A protein surface that mixes greasy and charged side chains sets a binder two jobs at once. It must cover the hydrocarbon closely enough to push water away, yet leave the neighbouring charges with either solvent or a partner. That is the problem on the molybdopterin synthase sulfur carrier subunit from Actinomycetota, and the binder here is a nanobody. All structures and binding effects below are computed estimates that experiments would have to confirm.

Target: MSVKVRIFYPELRRLVDSPDEVRVSGATVGECLADLAERYPGAGKLLLDARGHLLPQVYVFVNMESMYKADLARAVTAKDELIIAVLASGG

Starting nanobody: QVQLVESGGGLVRTGGSLRLSCAASGSGLRPFFFKWYRQAPGLQREWIATILGRDVVEYASSVEGRFTGSRENEETVYLYLNNLEPEDTAVYYCEVSDLNNYRTYWGQGTQVTVSS

In silico complex, binder last:
């Protein structure tokens, strides 16, 4: 099962060969992020801390709705799209 | 072709309130984030708020607590300006991102003037 990933995170986009065509495997948000980190070396450090939690500046959306940062167990299906964004303080 | 239209500006007294609107339209446009900026005469454009996706809103410290951003639907956001001060006088601009092509677009702005 593959889930489409859209990336609004410039440093992450630079790690990916075709950043507008990214797909990952996983039944949850956390599994999808882990698959992304396995496919693209360096991606994990841009997304997760050492304990596996999202970094404070990173936002993940399922179909335009944000997920709670601690809830990586949120389910996804092949009909969903994940959107990864970063907000820098100060705009 | 993408159109982005800000509206709702005007003249208001100190302490007053306004609601600004930003409406984005265009064939194939899927708006993801909206950002509000303002520019006072002689100053650099200042970021004031970001509405990200459907439900995340972040504010500049200069306006937090006084301004509220909200998303009406996929194409329209509001910025509620409360407790306005003369220092809030500026042209207010909206920027929208397109989820499909990752490009951003700007409107022409709407003037807010706060009198004492």
């Amino acid at each position: 099962m593959s889930v489409k990933v859209r990336i609004f995170y410039p440093e992450l986009r630079r790690l990916v060969d075709s950043p507008d065509e990214v797909r990952v495997s996983g039944a949850t948000v956390g599994e999808c992020l882990a698959d992304l980190a396995e496919r693209y070396p360096g991606a994990g450090k841009l997304l997760l801390d050492a304990r596996g939690h999202l970094l404070p500046q990173v936002y993940v959306f399922v179909n335009m709705e944000s997920m709670y940062k601690a809830d990586l167990a949120r389910a996804v299906t092949a009909k969903d799209e994940l959107i990864i964004a970063v907000l820098a303080s100060g705009g | 072709q993408v159109q982005l239209v800000e509206s709702g500006g005007g003249l208001v007294r100190t302490g007053g309130s306004l609601r600004l609107s930003c409406a984005a339209s265009g064939s194939g446009l899927r708006p993801f984030f909206f950002k509000w900026y303002r520019q006072a005469p002689g100053l650099q454009r200042e970021w004031i708020a970001t509405i990200l996706g459907r439900d995340v809103v972040e504010y500049a410290s200069s306006v937090e607590g006084r301004f509220t951003g909200s998303r009406e639907n996929e194409e329209t956001v509001y910025l509620y300006l409360n407790n306005l001060e003369p220092e809030d006088t500026a042209v207010y601009y909206c920027e929208v991102s397109d989820l499909n092509n990752y490009r951003t677009y700007w409107g022409q702005g709407t003037q807010v003037t706060v009198s004492s």

Numbering runs sequentially along each chain and follows no antibody scheme. At the start, the nanobody's CDR1 sets Phe32 against the target's Phe8, Phe61, Met64, Ile83 and Ala85. CDR2 covers the target's Tyr59, Phe61 and Leu87, while CDR3 reaches its Arg6, Phe8, Arg13 and Asp20. Each mutant is made from, and compared with, the running best.

D98F, in CDR3, is predicted to bind more weakly. Both aspartate and phenylalanine only graze the target's Phe8, so the ring adds no real contact. Nearby, the binder's Tyr102 gains a hydrogen bond to the target's Arg6 but leaves Arg13, which hints at a disturbed loop.

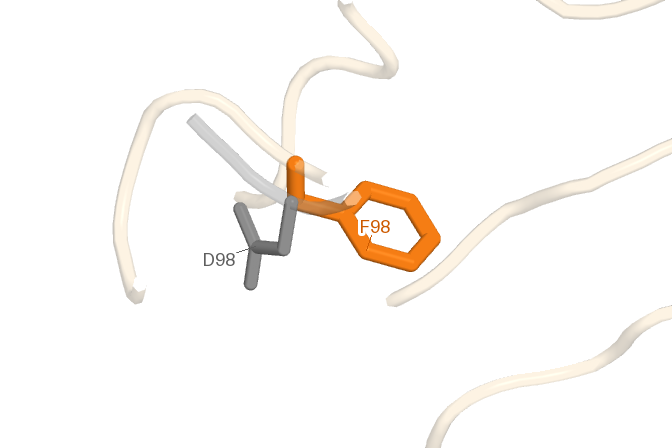
D98F, with the old side chain gray and the new one orange; target residues, blue in these close-ups, are too distant to be drawn here. In every panel, a dashed line is a polar contact in that particular model; a bond that most other predictions lack is treated as absent in the text.

R30H/V56Y/N100W brings a large predicted loss. The binder's Arg30 had formed a salt bridge with the target's Glu81, Val56 had rested on its Tyr59 and Phe61, and Asn100 had skimmed Arg6. With aromatic rings at all three positions, no reliable pose emerges, and the blame cannot be divided.

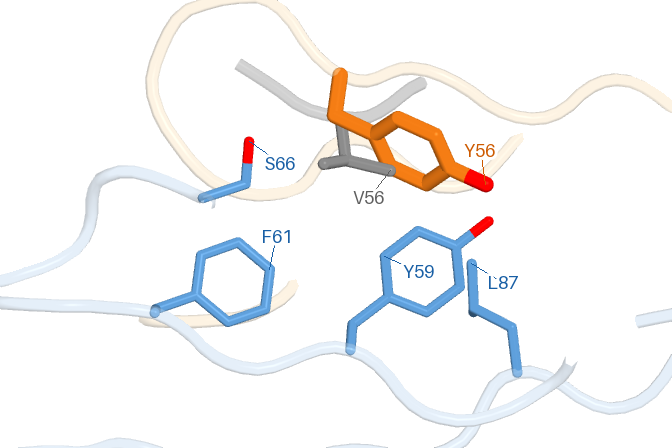
V56Y, laid onto the earlier pose, with the target's Tyr59, Phe61, Ser66 and Leu87.

With Y102K, predicted affinity is lower. The CDR3 tyrosine had lain against the target's Ile7, Phe8, Arg13 and Asp20. A flexible lysine may replace that broad ring poorly in this design, although its placement is too uncertain to tell.

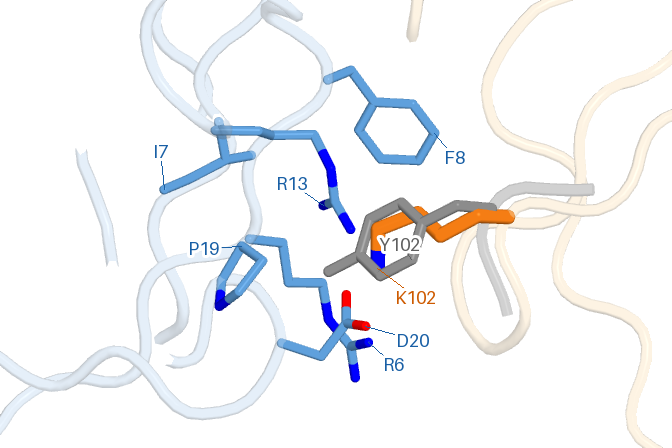
Y102K beside the target's Ile7, Phe8, Arg13 and Asp20.

N100E leaves predicted affinity about the same. Glutamate turns a glancing contact with the target's Arg6 into a salt bridge. The attraction may simply be offset by the cost of taking both charges partly out of water, and the mutation is not kept.

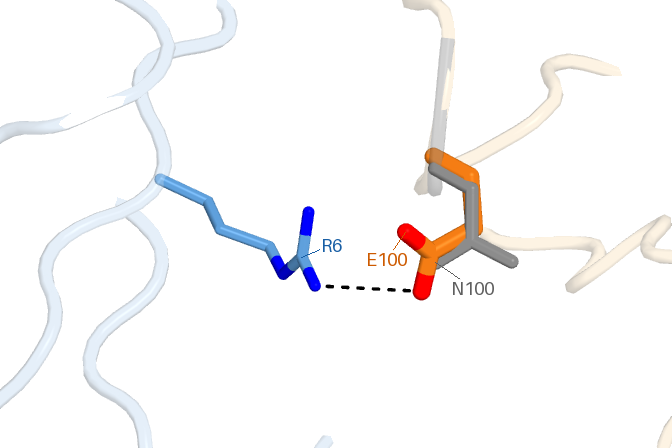
N100E with the target's Arg6.

P31N makes the modelled interaction much weaker. This CDR1 proline only brushes the target's Met64, so lost contact hardly explains the result, and the mutant has no dependable pose. Proline restricts the backbone and may hold the neighbouring Phe32 in position.

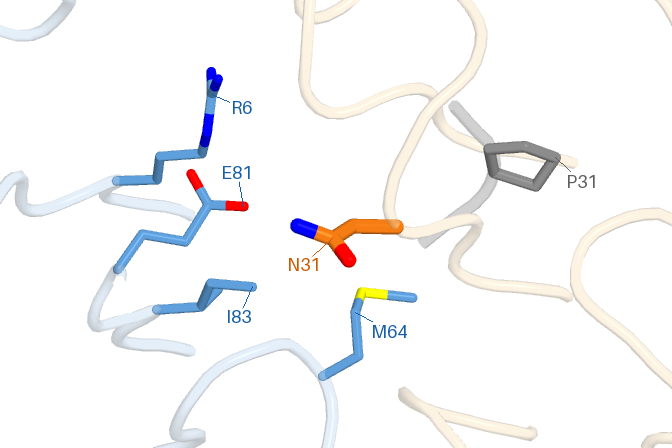
P31N, laid onto the earlier pose, near the target's Arg6, Met64, Glu81 and Ile83.

R30S/F32S/N100G is predicted to bind far more weakly. It removes the arginine that paired with the target's Glu81, the ring that covered the hydrophobic patch around Phe61 and Ile83, and a light touch on Arg6. Such small replacements probably leave too little surface to seat the nanobody, whose position becomes uncertain.

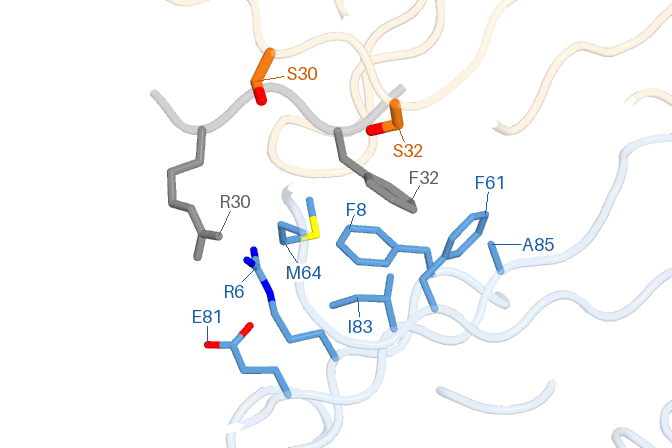
F32S and R30S with target residues including Phe8, Phe61, Glu81 and Ile83.

With E58N, in CDR2, the modelled interaction gets stronger. Glutamate had hydrogen-bonded to the target's Tyr59 and leaned on Leu87, whereas asparagine only skims Leu87 and Ala88. The new contacts appear elsewhere in the loop: the binder's Arg54 bonds to the backbone of the target's Ser66, Asp55 forms a salt bridge with the target's Lys69, and Val56 reaches the target's Leu87. A shorter, neutral side chain may let CDR2 settle more comfortably. This mutant becomes the running best.

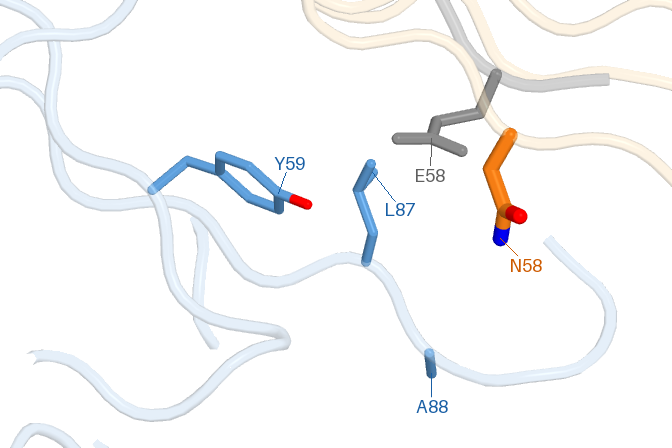
E58N with the target's Tyr59, Leu87 and Ala88.

For R30D/F32N/T50L, predicted affinity is much lower. Aspartate puts a negative charge where arginine had paired with the target's Glu81, and asparagine offers a polar amide to the patch that Phe32 had covered. Leucine adds bulk where Thr50 lightly met the target's Leu87 and Gly91. Any of these could contribute, and the model finds no convincing arrangement.

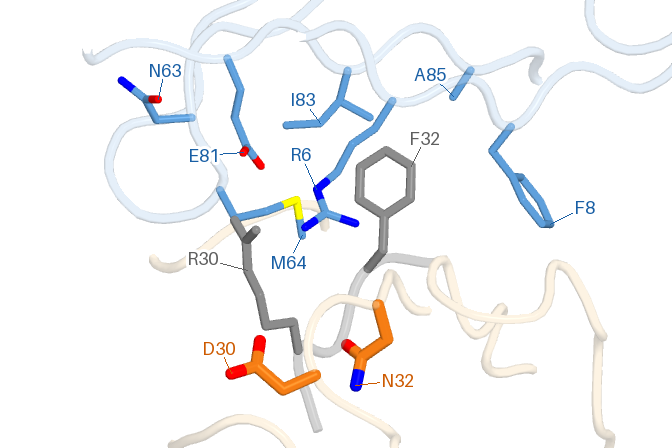
F32N and R30D with target residues including Arg6, Phe8, Glu81 and Ile83.

D98S produces essentially no predicted change and is set aside. Serine, like aspartate, makes only marginal contact with the target's Phe8. Together with D98F, this suggests that the charge is dispensable here, while a large hydrophobic ring is unwelcome.

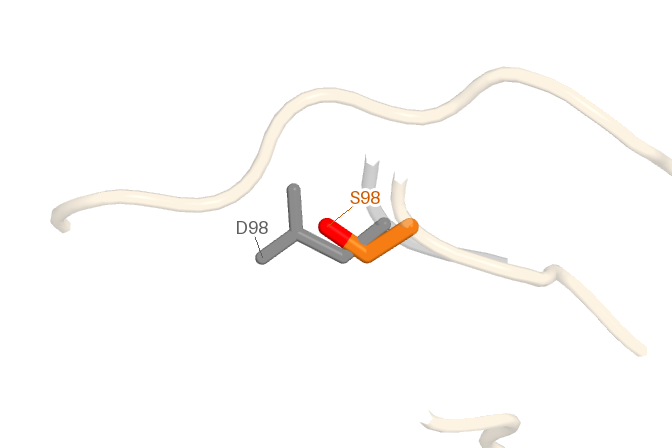
D98S, with no target residue near enough to be drawn.

F32Y causes a large predicted loss. The ring still meets the target's Phe8, Met64, Ile83 and Ala85, but no longer Phe61. The binder also loses Phe33's contact with the target's Leu87 and its hydrogen bonds to the target's Ser66 and Arg13. The only addition is a hydroxyl, so the likely explanation is a snug, nonpolar site that cannot take it without shifting the whole nanobody.

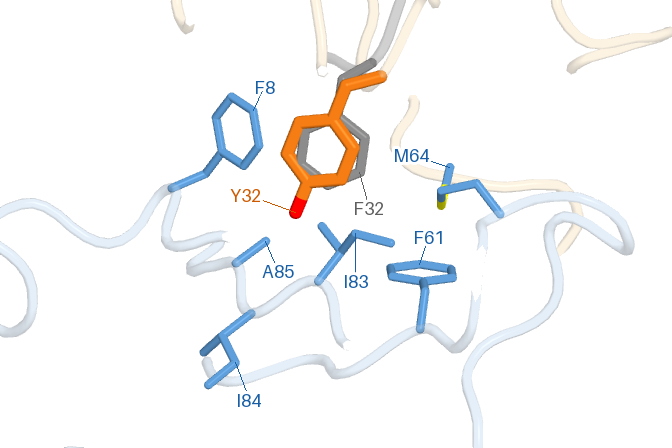
F32Y among the target's Phe8, Phe61, Met64, Ile83 and Ala85.

G53K is predicted to bind much more weakly. The CDR2 glycine sits just within reach of the target's Phe61 and Met67, and the lysine mutant cannot be placed with confidence. There may be no room for a long, charged side chain, or the loop may need glycine's backbone freedom.

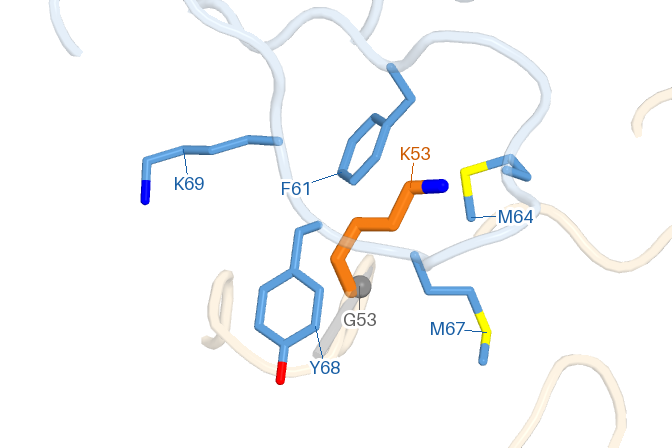
G53K, laid onto the earlier pose, near the target's Phe61, Met64, Met67, Tyr68 and Lys69.

With L52I/D55M/L99F, the modelled interaction gets far weaker. The binder's Leu52 had nestled against the target's Phe61 and Leu87, Asp55 had paired with its Lys69, and Leu99 had touched its Arg6, Phe8 and Ile83. Methionine cannot keep the salt bridge, and both leucine sites change shape, but without a trustworthy pose the cause stays open.

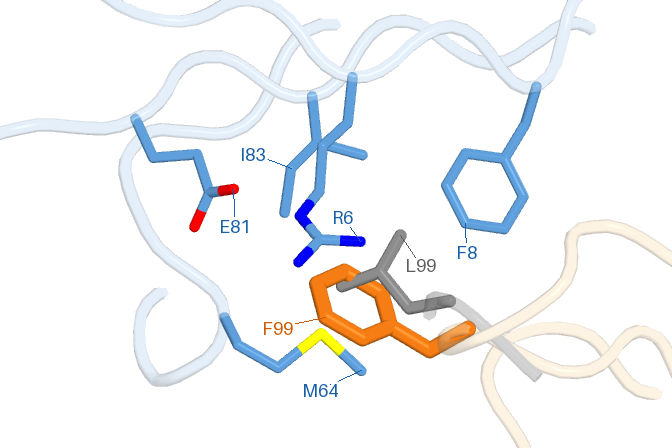
L99F with the target's Arg6, Phe8, Met64, Glu81 and Ile83.

F32L/L52D/Y102L also gives a large predicted loss, with no settled pose. It removes the binder's rings from either side of the target's Phe8, along with Tyr102's hydrogen bond to the target's Arg13. It also brings a carboxylate toward the target's Phe61 and Leu87, where shedding water would probably be costly.

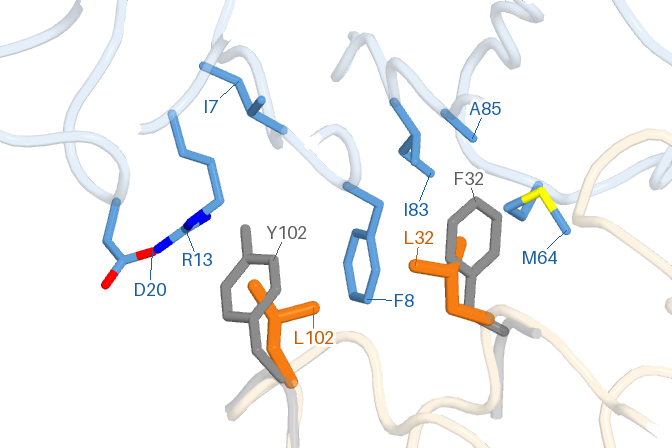
F32L and Y102L, laid onto the earlier pose, with target residues including Phe8, Arg13, Asp20 and Ile83.

Predicted affinity drops sharply for G53K/D55S/L99A. Serine gives up the charge pairing with the target's Lys69, and alanine trims the side chain that covered its Phe8 and Ile83. The pose is again unresolved. Since G53K alone behaves similarly, this says little about the other two mutations.

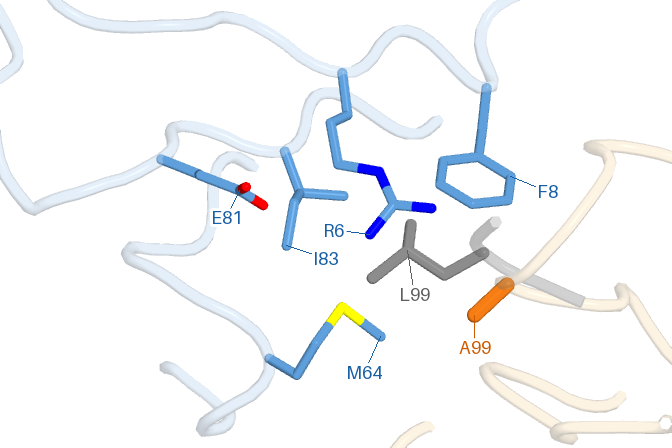
L99A with the target's Arg6, Phe8, Met64, Glu81 and Ile83.

F32V/K35H/L52M is predicted to bind far more weakly. Of the target patch that phenylalanine covered, valine reaches only Phe8. Histidine loses Lys35's faint contact with the target's Gly91, while methionine keeps the target's Phe61 and Leu87 and adds Tyr59. The vacated patch is the most plausible cause, though no mutation is isolated.

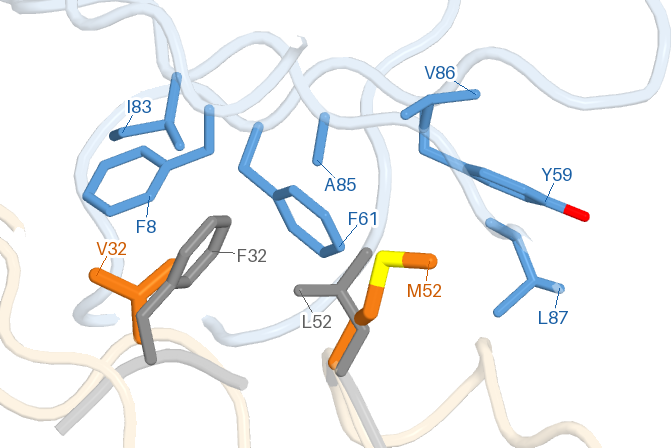
L52M and F32V with target residues including Phe8, Tyr59, Phe61 and Leu87.

V56A/L99F/Y102N weakens the modelled interaction. Alanine retains the target's Tyr59 but lets go of Lys69 and Leu87, and asparagine leaves Arg13 and scarcely reaches Phe8. Phenylalanine preserves Leu99's contacts, including its backbone hydrogen bond to the target's Arg6. The two shortened side chains look the likelier culprits, along with the loss of the binder's Arg30 salt bridge.

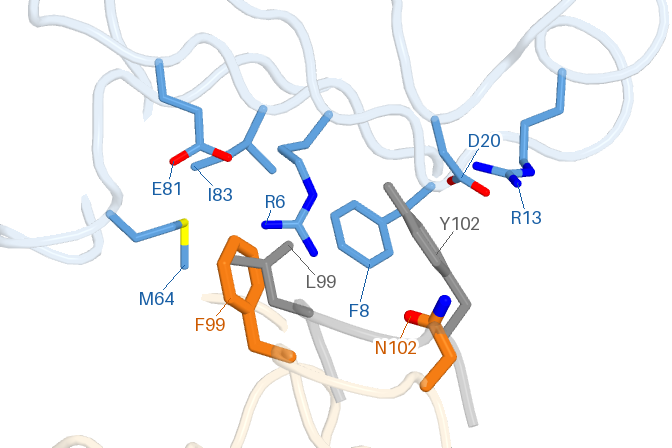
L99F and Y102N with target residues including Arg6, Phe8, Arg13 and Ile83.

With L99T/N100A/Y102F, predicted affinity is far lower. Threonine keeps the target's Phe8 but loses Ile83 and Arg6, backbone hydrogen bond included. Alanine, like Asn100, only brushes the target's Arg6. Phenylalanine still lies against the target's Phe8 and Arg13 but lacks the hydroxyl to bond with that arginine. CDR3 seems to lose its hold at both places.

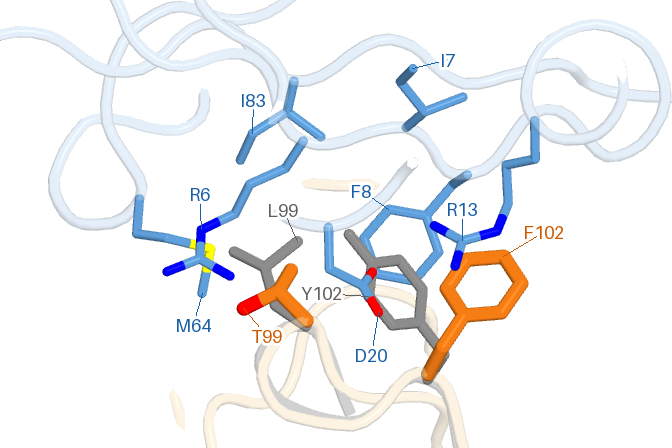
Y102F and L99T with target residues including Arg6, Phe8, Arg13 and Ile83.

F32S/T50G/D98S brings a large predicted loss and an indeterminate pose. D98S alone is neutral, and Thr50 has only slight contact with the target's Leu87 and Gly91. Suspicion therefore falls on the missing Phe32 ring, although glycine could also loosen CDR2.

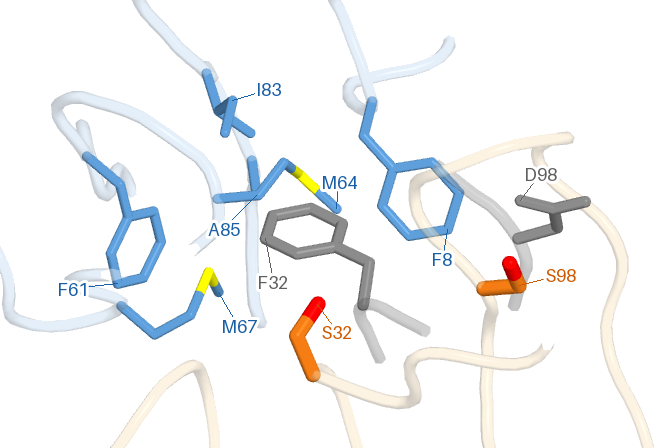
F32S and D98S with target residues including Phe8, Phe61, Met64 and Ile83.

F33W/N101T/Y102K is predicted to bind more tightly and becomes the running best. Lysine stays against the target's Phe8 and Arg13 and forms a salt bridge with Asp20, despite sitting near the arginine's like charge. Tryptophan only grazes the target's Phe8, giving up Phe33's contacts with Ala85 and Leu87, while the binder's Asn58 moves closer to that leucine. Position 101 has no steady contact before or after. The salt bridge is a tempting explanation, but Y102K alone gave a predicted loss in the starting design, so the credit belongs to the combination, on top of E58N.

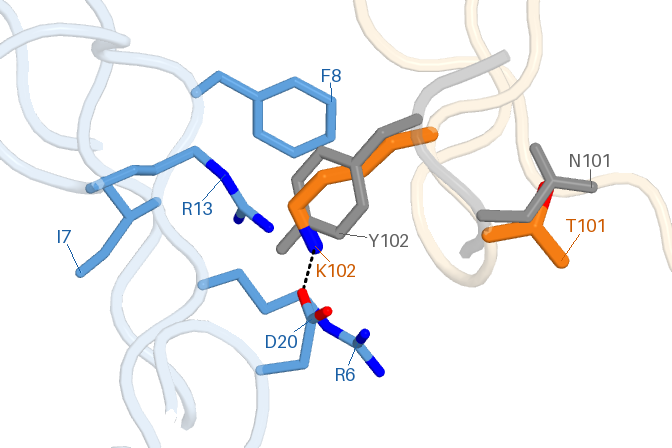
Y102K and N101T with the target's Arg6, Ile7, Phe8, Arg13 and Asp20.

The best design overall carries F33W/E58N/N101T/Y102K. It has a confidently modelled interface and a large predicted gain over the start.

Final nanobody: QVQLVESGGGLVRTGGSLRLSCAASGSGLRPFWFKWYRQAPGLQREWIATILGRDVVNYASSVEGRFTGSRENEETVYLYLNNLEPEDTAVYYCEVSDLNTKRTYWGQGTQVTVSS

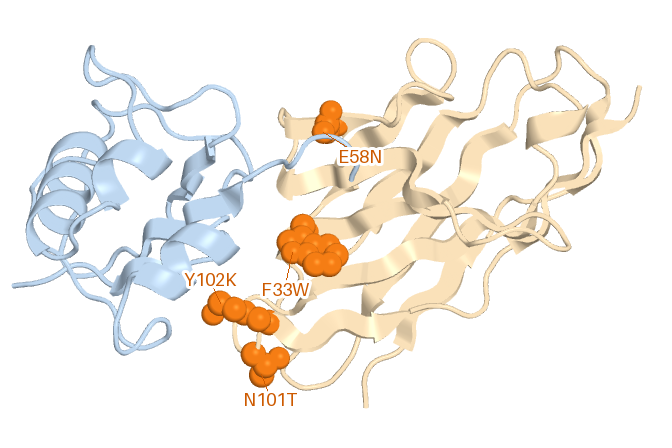
The final complex, with the target pale blue, the nanobody pale orange and the side chains that differ from the start shown as orange spheres.

For this target, the predictions favor a hydrophobic centre built on the binder's Phe32, which covers the target's Phe8, Phe61, Met64, Ile83 and Ala85. Every mutant that replaces it fares much worse, even when the only change is a hydroxyl. Around it, they favor nonpolar side chains at binder positions 52 and 56, facing the target's Tyr59, Phe61 and Leu87, and a sizeable one at 99 that keeps its backbone bond to the target's Arg6. The binder's Pro31 and Gly53 are best left alone, and position 98 is best kept small.

At the rim, the predictions favor neutral asparagine over glutamate at binder position 58, with Asp55 facing the target's Lys69. Lys102 facing the target's Asp20 is favored only in the company of the other retained mutations. An extra salt bridge is no guarantee of a predicted gain, so the safer course is to keep the nonpolar centre intact and judge each edge change together with its neighbours.